Side-chain changes in a minibinder against an acyl-CoA thioesterase

The starting design was a 64-residue minibinder that lay with one strand and one helix against an acyl-CoA thioesterase from Anthocerotibacteraceae. All structures and binding outcomes here are predictions from modeled complexes, not measurements.

Target: MSQRQTFPIKVYYADTDSAGIVYYANYMRWMEMARCEFLEHLGTDVPGIQAGGVVVVVARAGLTYHKPGRFGDRLELVVWTSEVTGLSFKFNYQFLRPEAHGSTLLVEAHTLMVCVDSTDFRLLPVPRVLLPLLEQSALP

Starting design: MFFFEIEVTIAYPDKDDDDDKPKKAKFKVKVSGEGADPSFFKEVDKKADEVLKKAHELFKKKEK

Backbone model:
């Protein structure tokens, strides 16, 4: 089971401001896309969980911007989970730009995920079909 | 009561030539509500977007 998953991101002009710098909100969007892909790679039926009335939502987010992403950059978004409990789990993110001599860290982040009922929005435990997958894949 | 919290940190460019730790600008926003319903998350999206726009503009100024 892969503990870290890596997602390629190409920075298009539409992702950037007039100076060619990635709008910071796009990192949040890419993180959301990567969360969906991560869970699917674990073998999770994400649409099936949502059809069962459970929505996985972000309760806390922390982002640190070290260096800008720019138009034309090809980034690697590295994602892993940690701090898995019966009620919550944490996603961790690093946006890397590969260089000739290693990678440059542009943005790092985390999101604390919780589950809520889709109709009354009360907190729910992490679904039984998901929890073991998270526990098996999580890193310290 | 349900809470969403976002903290955005802008780390300034390299501090290799100084003993001081890198200067950081931090933006923190909390949104609270009766529950995690759609109106709550609409407010979360709005506040997160505002914070991220502010952080983006600050970073652009520091790059100059």
């Amino acid at each position: 089971m892969s503990q870290r998953q890596t997602f390629p991101i190409k920075v298009y002009y539409a992702d950037t401001d007039s100076a060619g710098i990635v709008y910071y909100a796009n990192y949040m969007r890419w993180m959301e896309m990567a969360r969906c892909e991560f869970l699917e790679h674990l073998g999770t039926d994400v649409p099936g969980i949502q059809a069962g009335g459970v929505v996985v939502v972000v309760a806390r987010a922390g982002l640190t911007y070290h260096k800008p992403g720019r138009f034309g950059d090809r980034l690697e978004l590295v994602v892993w989970t940690s701090e898995v409990t019966g009620l919550s789990f944490k996603f961790n993110y690093q946006f890397l730009r590969p260089e000739a001599h290693g990678s440059t860290l542009l943005v790092e982040a985390h999101t604390l995920m919780v589950c809520v009922d889709s109709t009354d929005f009360r907190l729910l435990p992490v679904p039984r079909v998901l929890l073991p997958l998270l526990e098996q894949s999580a890193l310290p | 009561m349900f809470f969403f919290e976002i903290e955005v940190t802008i780390a300034y460019p390299d501090k290799d030539d100084d003993d001081d730790k890198p200067k950081k600008a931090k933006f923190k926003v909390k949104v609270s509500g009766e529950g995690a319903d759609p109106s709550f998350f609409k407010e979360v999206d709005k506040k997160a977007d505002e914070v991220l726009k502010k952080a983006h503009e600050l970073f652009k100024k520091k790059e100059k």

The binder's first strand paired with a target strand, with E5, E7, T9 and A11 making backbone hydrogen bonds to target A59, A61, L63 and Y65. Between them, binder I6, V8 and I10 laid nonpolar side chains on the target. The helix ran from P38, against target F121, past target Y24 to salt bridges with target D17 and R70. Each variant was built on the best design so far, the incumbent, and compared with it. All changes were in the binder.

The first variant changed A to V at position 11 and was predicted to stabilize the complex. Like alanine, valine hydrogen-bonded through its backbone to target Y65 and rested against target H66, while binder H56 lost a hydrogen bond to the backbone of target V22. The contacts do not explain the gain, though valine's preference for strands may have helped. This variant became the incumbent.

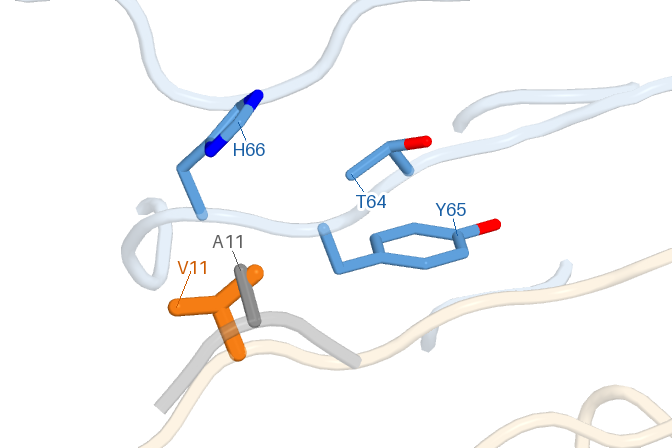
A to V at position 11 beside target T64, Y65 and H66, with the old side chain gray, the new one orange and target residues blue. Each close-up shows one of several predicted models, with close polar atoms joined by dashes; the text counts only contacts that most of the models share.

Changing V to G at position 8 and D to Q at position 37 was predicted to destabilize the complex greatly. Valine had touched target Y65, and the aspartate, in a loop, target F121. The variant could not be placed with confidence. Glycine removes the side chain and tends to loosen strands, but either change could have been responsible.

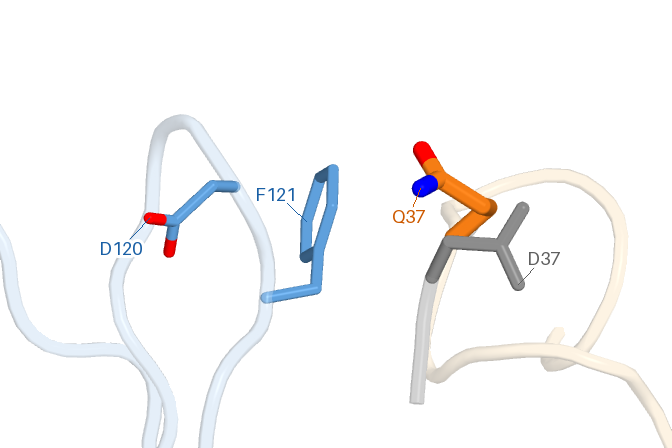
D to Q at position 37, near target D120 and F121.

With E to Q at position 5 and D to P at position 37, the prediction was a much less stable complex. No reliable arrangement emerged. Glutamine could not keep the glutamate's salt bridge to target R60, and proline would constrain the loop beside target F121. Their effects could not be separated.

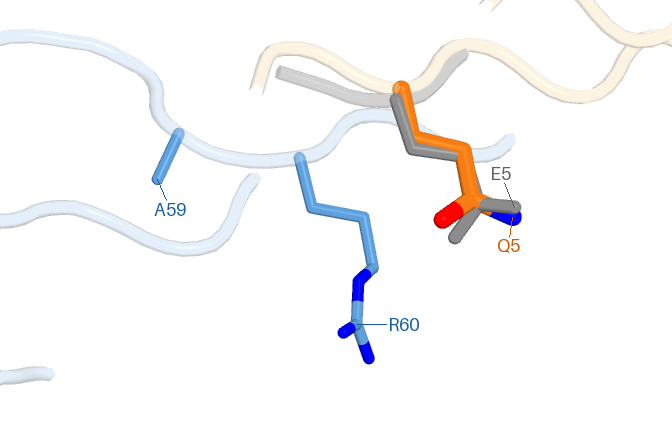
E to Q at position 5, near target A59 and R60.

The next variant combined F to M at position 2 with E to Q at position 7, and was predicted to destabilize the complex severely. Phenylalanine had rested on target L123, whereas methionine only grazed target F121. Glutamine kept the backbone bonds to target A61 and L63. Elsewhere, binder A36 reached target F121 and binder L52 left target Y65. Poorer nonpolar packing is a plausible cause, though neither change was tested alone.

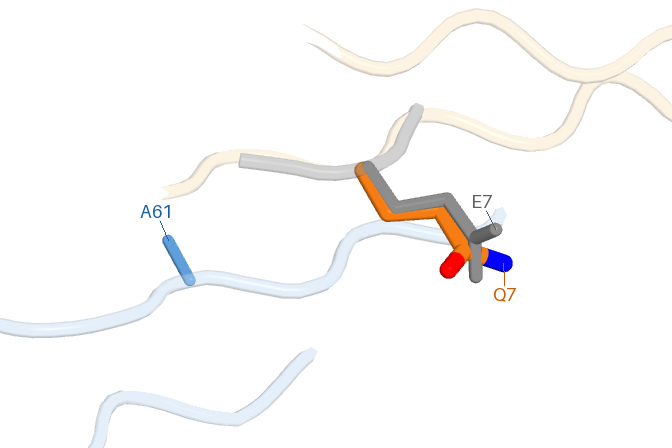
E to Q at position 7, beside target A61.

A large predicted destabilization followed F to N at position 4 together with F to L at position 59. The strand's F4 had covered target V58 and A59, and the helix's F59 had met target I21, Y24 and P68. The new binding geometry was uncertain, but trading aromatic rings for a polar amide and a smaller leucine may have weakened both patches.

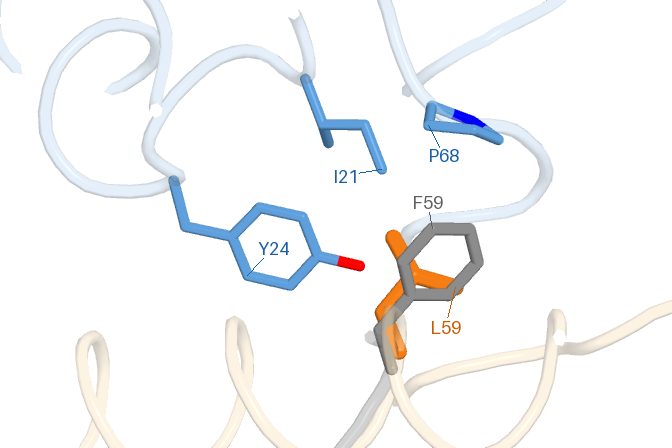
F to L at position 59, with target I21, Y24 and P68.

Pairing E to N at position 5 with V to H at position 11 was predicted to leave the complex far less stable. Both positions had hydrogen-bonded to the target strand, and the variant had no dependable placement. Asparagine lacks the charge to pair with target R60 and suits strands poorly, while histidine would put a larger, polar ring beside target H66. Either might have disturbed the pairing.

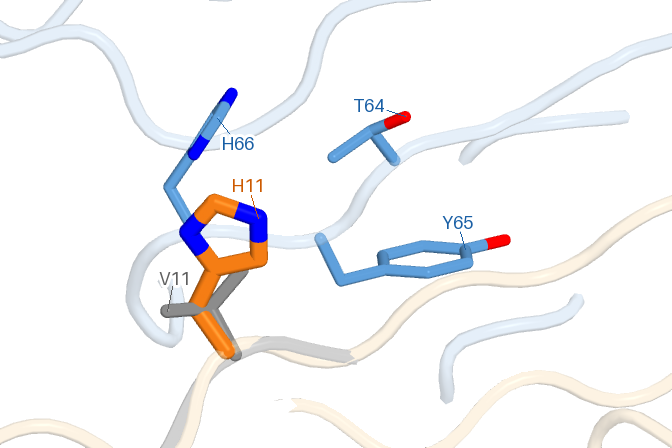
V to H at position 11, with target T64, Y65 and H66.

Together, V to I at position 8 and I to V at position 10 were predicted to stabilize the complex. I8 kept the contact with target Y65. V10 still touched target Y24 but no longer Y65, and binder F59 lost contact with target Y24. The pair effectively moved a methyl group along the strand while keeping both residues branched and nonpolar, perhaps improving the fit around the tyrosines. Both changes entered the incumbent.

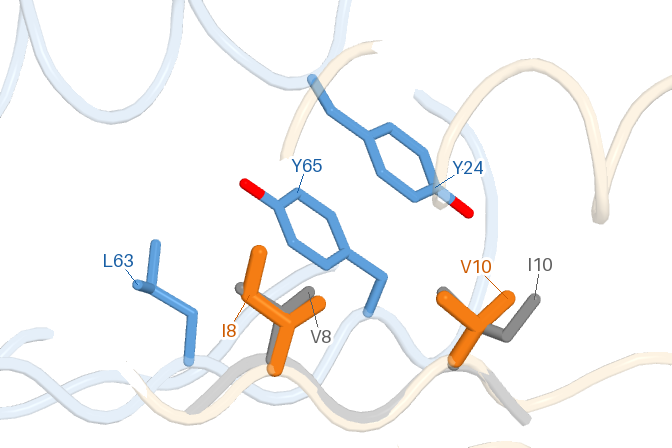
V to I at position 8 and I to V at position 10, with target Y24, L63 and Y65.

On its own, L to D at position 52 was predicted to destabilize the complex sharply. This helix leucine had nestled against target A25 and Y65, and with aspartate no convincing complex was found. Burying a charged carboxylate on that largely nonpolar surface would probably cost favorable interactions with water and give little in return.

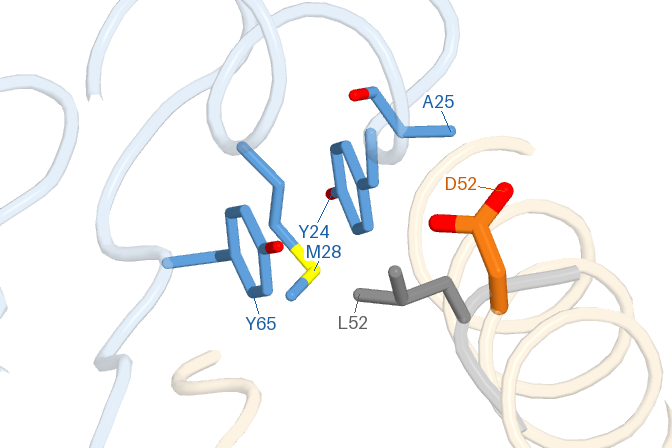
L to D at position 52, among target Y24, A25, M28 and Y65.

For G to K at position 35 with D to N at position 37, the prediction was a more stable complex. Glycine had made no consistent contact, whereas lysine brushed target D120 and F121. Asparagine stayed against target F121. Adding a positive charge and removing a negative one may have suited the acidic D120, although no salt bridge appeared. The earlier replacements at 37 also removed the charge, but came with different partners, so the credit belongs to this pair as a whole. Both changes were carried forward.

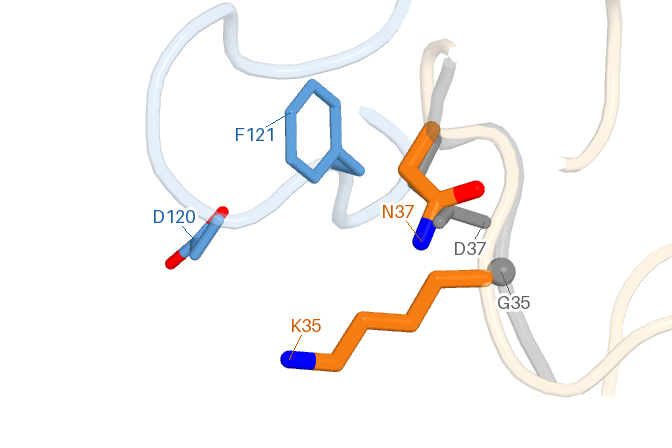
G to K at position 35 and D to N at position 37, near target D120 and F121.

Changing D to K at position 19 and H to W at position 56 was predicted to destabilize the complex substantially. Loop position 19 had no lasting target contact either way. The helix histidine had hydrogen-bonded to target D17 and touched target I21, Y23 and Y24. Tryptophan lay against D17, Y23 and Y24 without that bond. Binder V10 and A55 lost target Y24, and binder L52 moved from target A25 to Y24, suggesting that the larger ring displaced its neighbors.

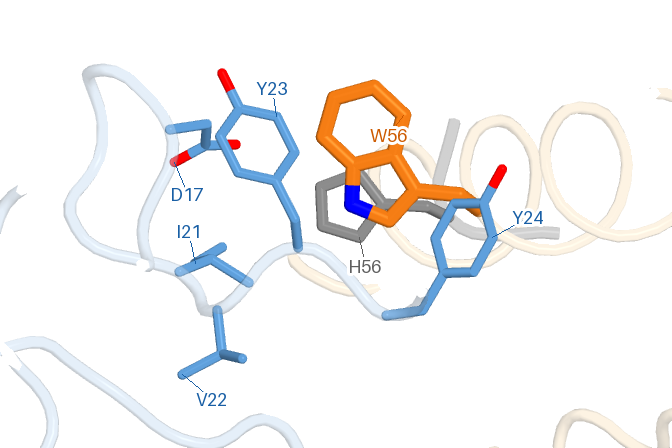
H to W at position 56, with target D17, I21, V22, Y23 and Y24.

The change of L to I at position 52 was predicted to destabilize the complex. Isoleucine kept target A25 but exchanged target Y65 for Y24. Binder V10 lost target Y24, and V11 stopped packing against target Y65. Binder E5 regained its salt bridge to target R60, which the incumbent had lost, but this was not enough. Isoleucine branches closer to the backbone than leucine, so shape seemed to matter here as well as nonpolar character.

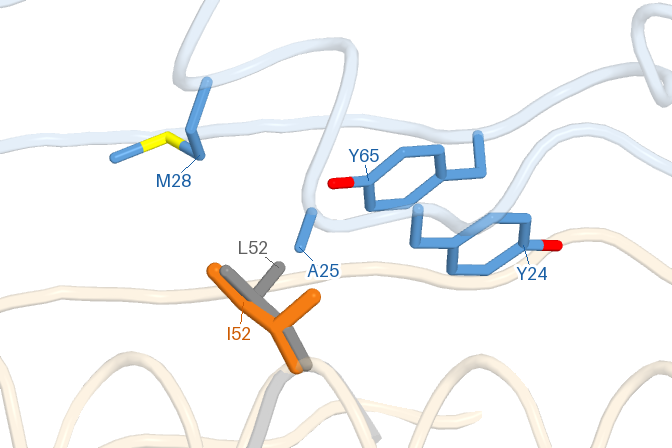
L to I at position 52, among target Y24, A25, M28 and Y65.

Combining I to L at position 6 with H to W at position 56 gave a far less stable complex in the prediction. Leucine kept target A61 but lost L63, and tryptophan again lacked the hydrogen bond to target D17. Binder D49 gained a hydrogen bond to target Y24, but V10 and V11 lost their packing on target Y24 and Y65, respectively. Both changes may have loosened the fit.

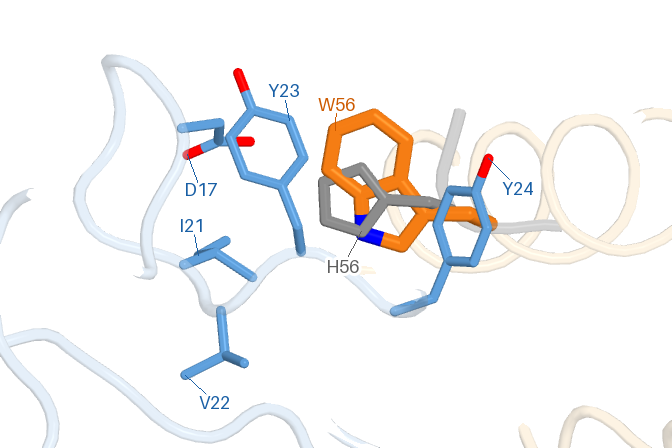
H to W at position 56, surrounded by target D17, I21, V22, Y23 and Y24.

Alone, H to W at position 56 was predicted to destabilize the complex greatly. The binder's position became uncertain, so no new contacts could be trusted. This variant showed that tryptophan was sufficient for a large predicted loss. Histidine probably suited the site by being compact enough to fit beside target I21, Y23 and Y24 while bonding to target D17.

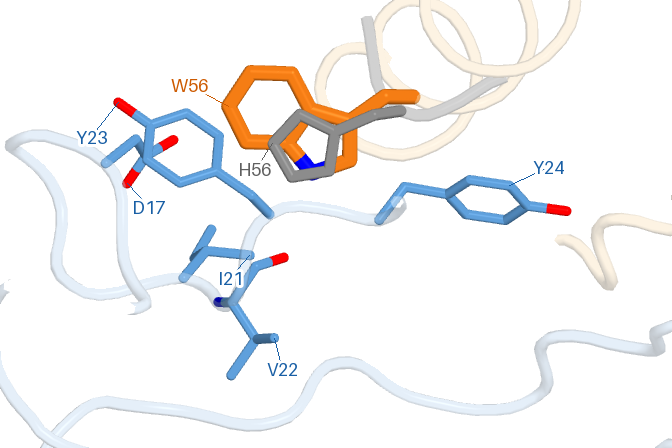
The lone change of H to W at position 56, with target D17, I21, V22, Y23 and Y24.

A variant with A to G at position 55 and H to W at position 56 was predicted to be much less stable as a complex. Alanine had touched target Y24, and again no credible placement emerged. Any room freed by glycine did not rescue the tryptophan, and glycine may also have weakened the helix.

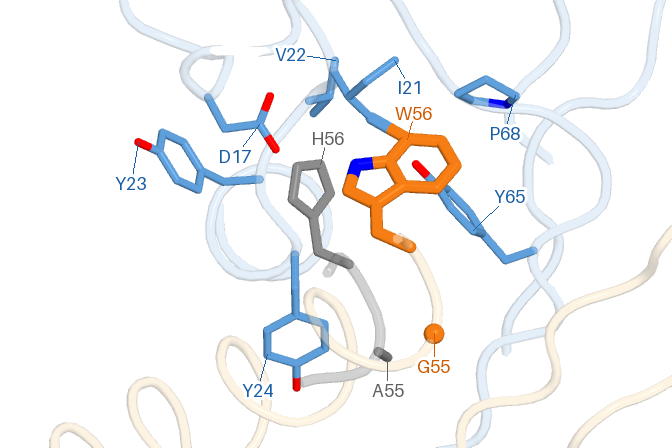
A to G at position 55 and H to W at position 56, with nearby target residues including D17, Y24, Y65 and P68.

When F to K at position 3 accompanied H to W at position 56, the complex was predicted to be strongly destabilized. Strand position 3 only skimmed target A59 with either side chain. Tryptophan touched target I21 and Y24 but lost D17 and Y23, while binder V10 and A55 left target Y24. The tryptophan could account for the result, leaving the lysine's effect unknown.

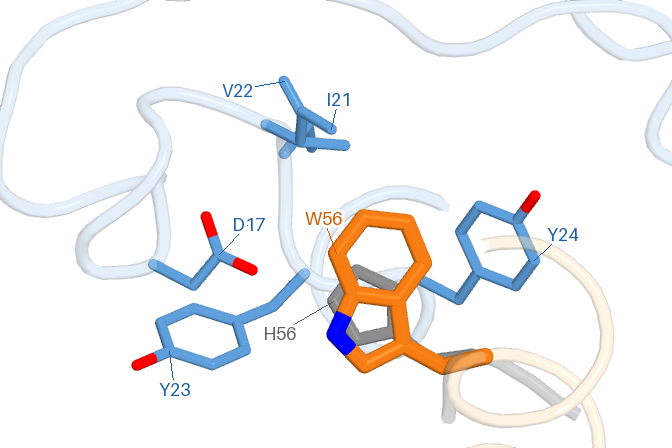
H to W at position 56, near target D17, I21, V22, Y23 and Y24.

Making A to L at position 25 alongside H to W at position 56 was predicted to destabilize the complex heavily. Binder position 25, on the second strand, had no regular target contact before or after. Tryptophan hydrogen-bonded to the backbone of target V22 instead of to D17. Binder D49, L52 and K53 gained contacts with target Y24, but V10 lost it, and L52 lost target A25. The new contacts apparently did not compensate for those displaced.

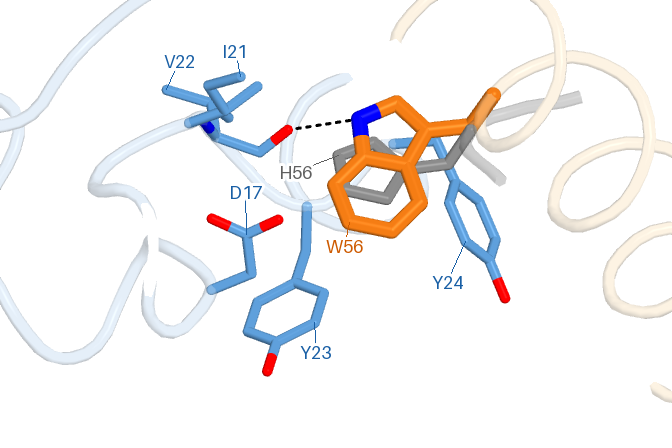
H to W at position 56, beside target D17, I21, V22, Y23 and Y24.

The best design overall carried V to I at position 8, I to V at 10, A to V at 11, G to K at 35 and D to N at 37. Its interface was modeled with confidence, and the complex was predicted to be far more stable than the starting one.

Final design: MFFFEIEITVVYPDKDDDDDKPKKAKFKVKVSGEKANPSFFKEVDKKADEVLKKAHELFKKKEK

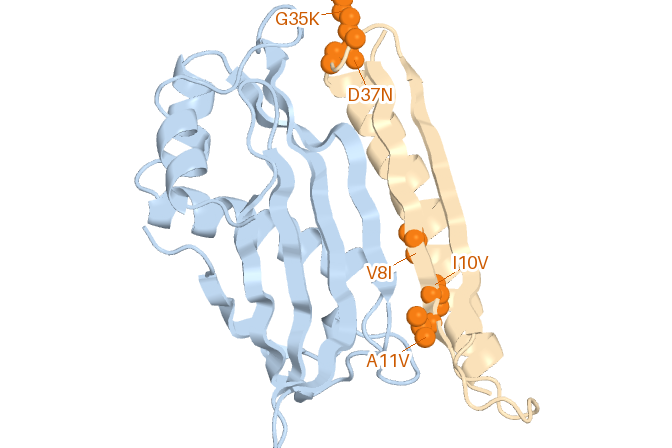
The final complex, with the target pale blue, the binder pale orange and side chains that differ from the start as orange spheres.

For this target, the predictions favored a binder strand paired with target A59 through Y65, carrying branched nonpolar side chains at positions 6, 8, 10 and 11. The best design also kept F2 and F4 over nonpolar target surface. On the helix, the predictions favored leucine at 52 against target A25 and Y65, and histidine at 56 bonded to target D17. Binder A55, F59, K60 and E63 completed that face, the last two with salt bridges, though none was varied alone. Near target D120 and F121, K35 and N37 were favored as a pair.

The clearest things to avoid, by these predictions, were aspartate or isoleucine at 52 and tryptophan at 56. Glycine or asparagine in the pairing strand, and loss of the interface phenylalanines, also fared badly, but only in combinations that left the cause open.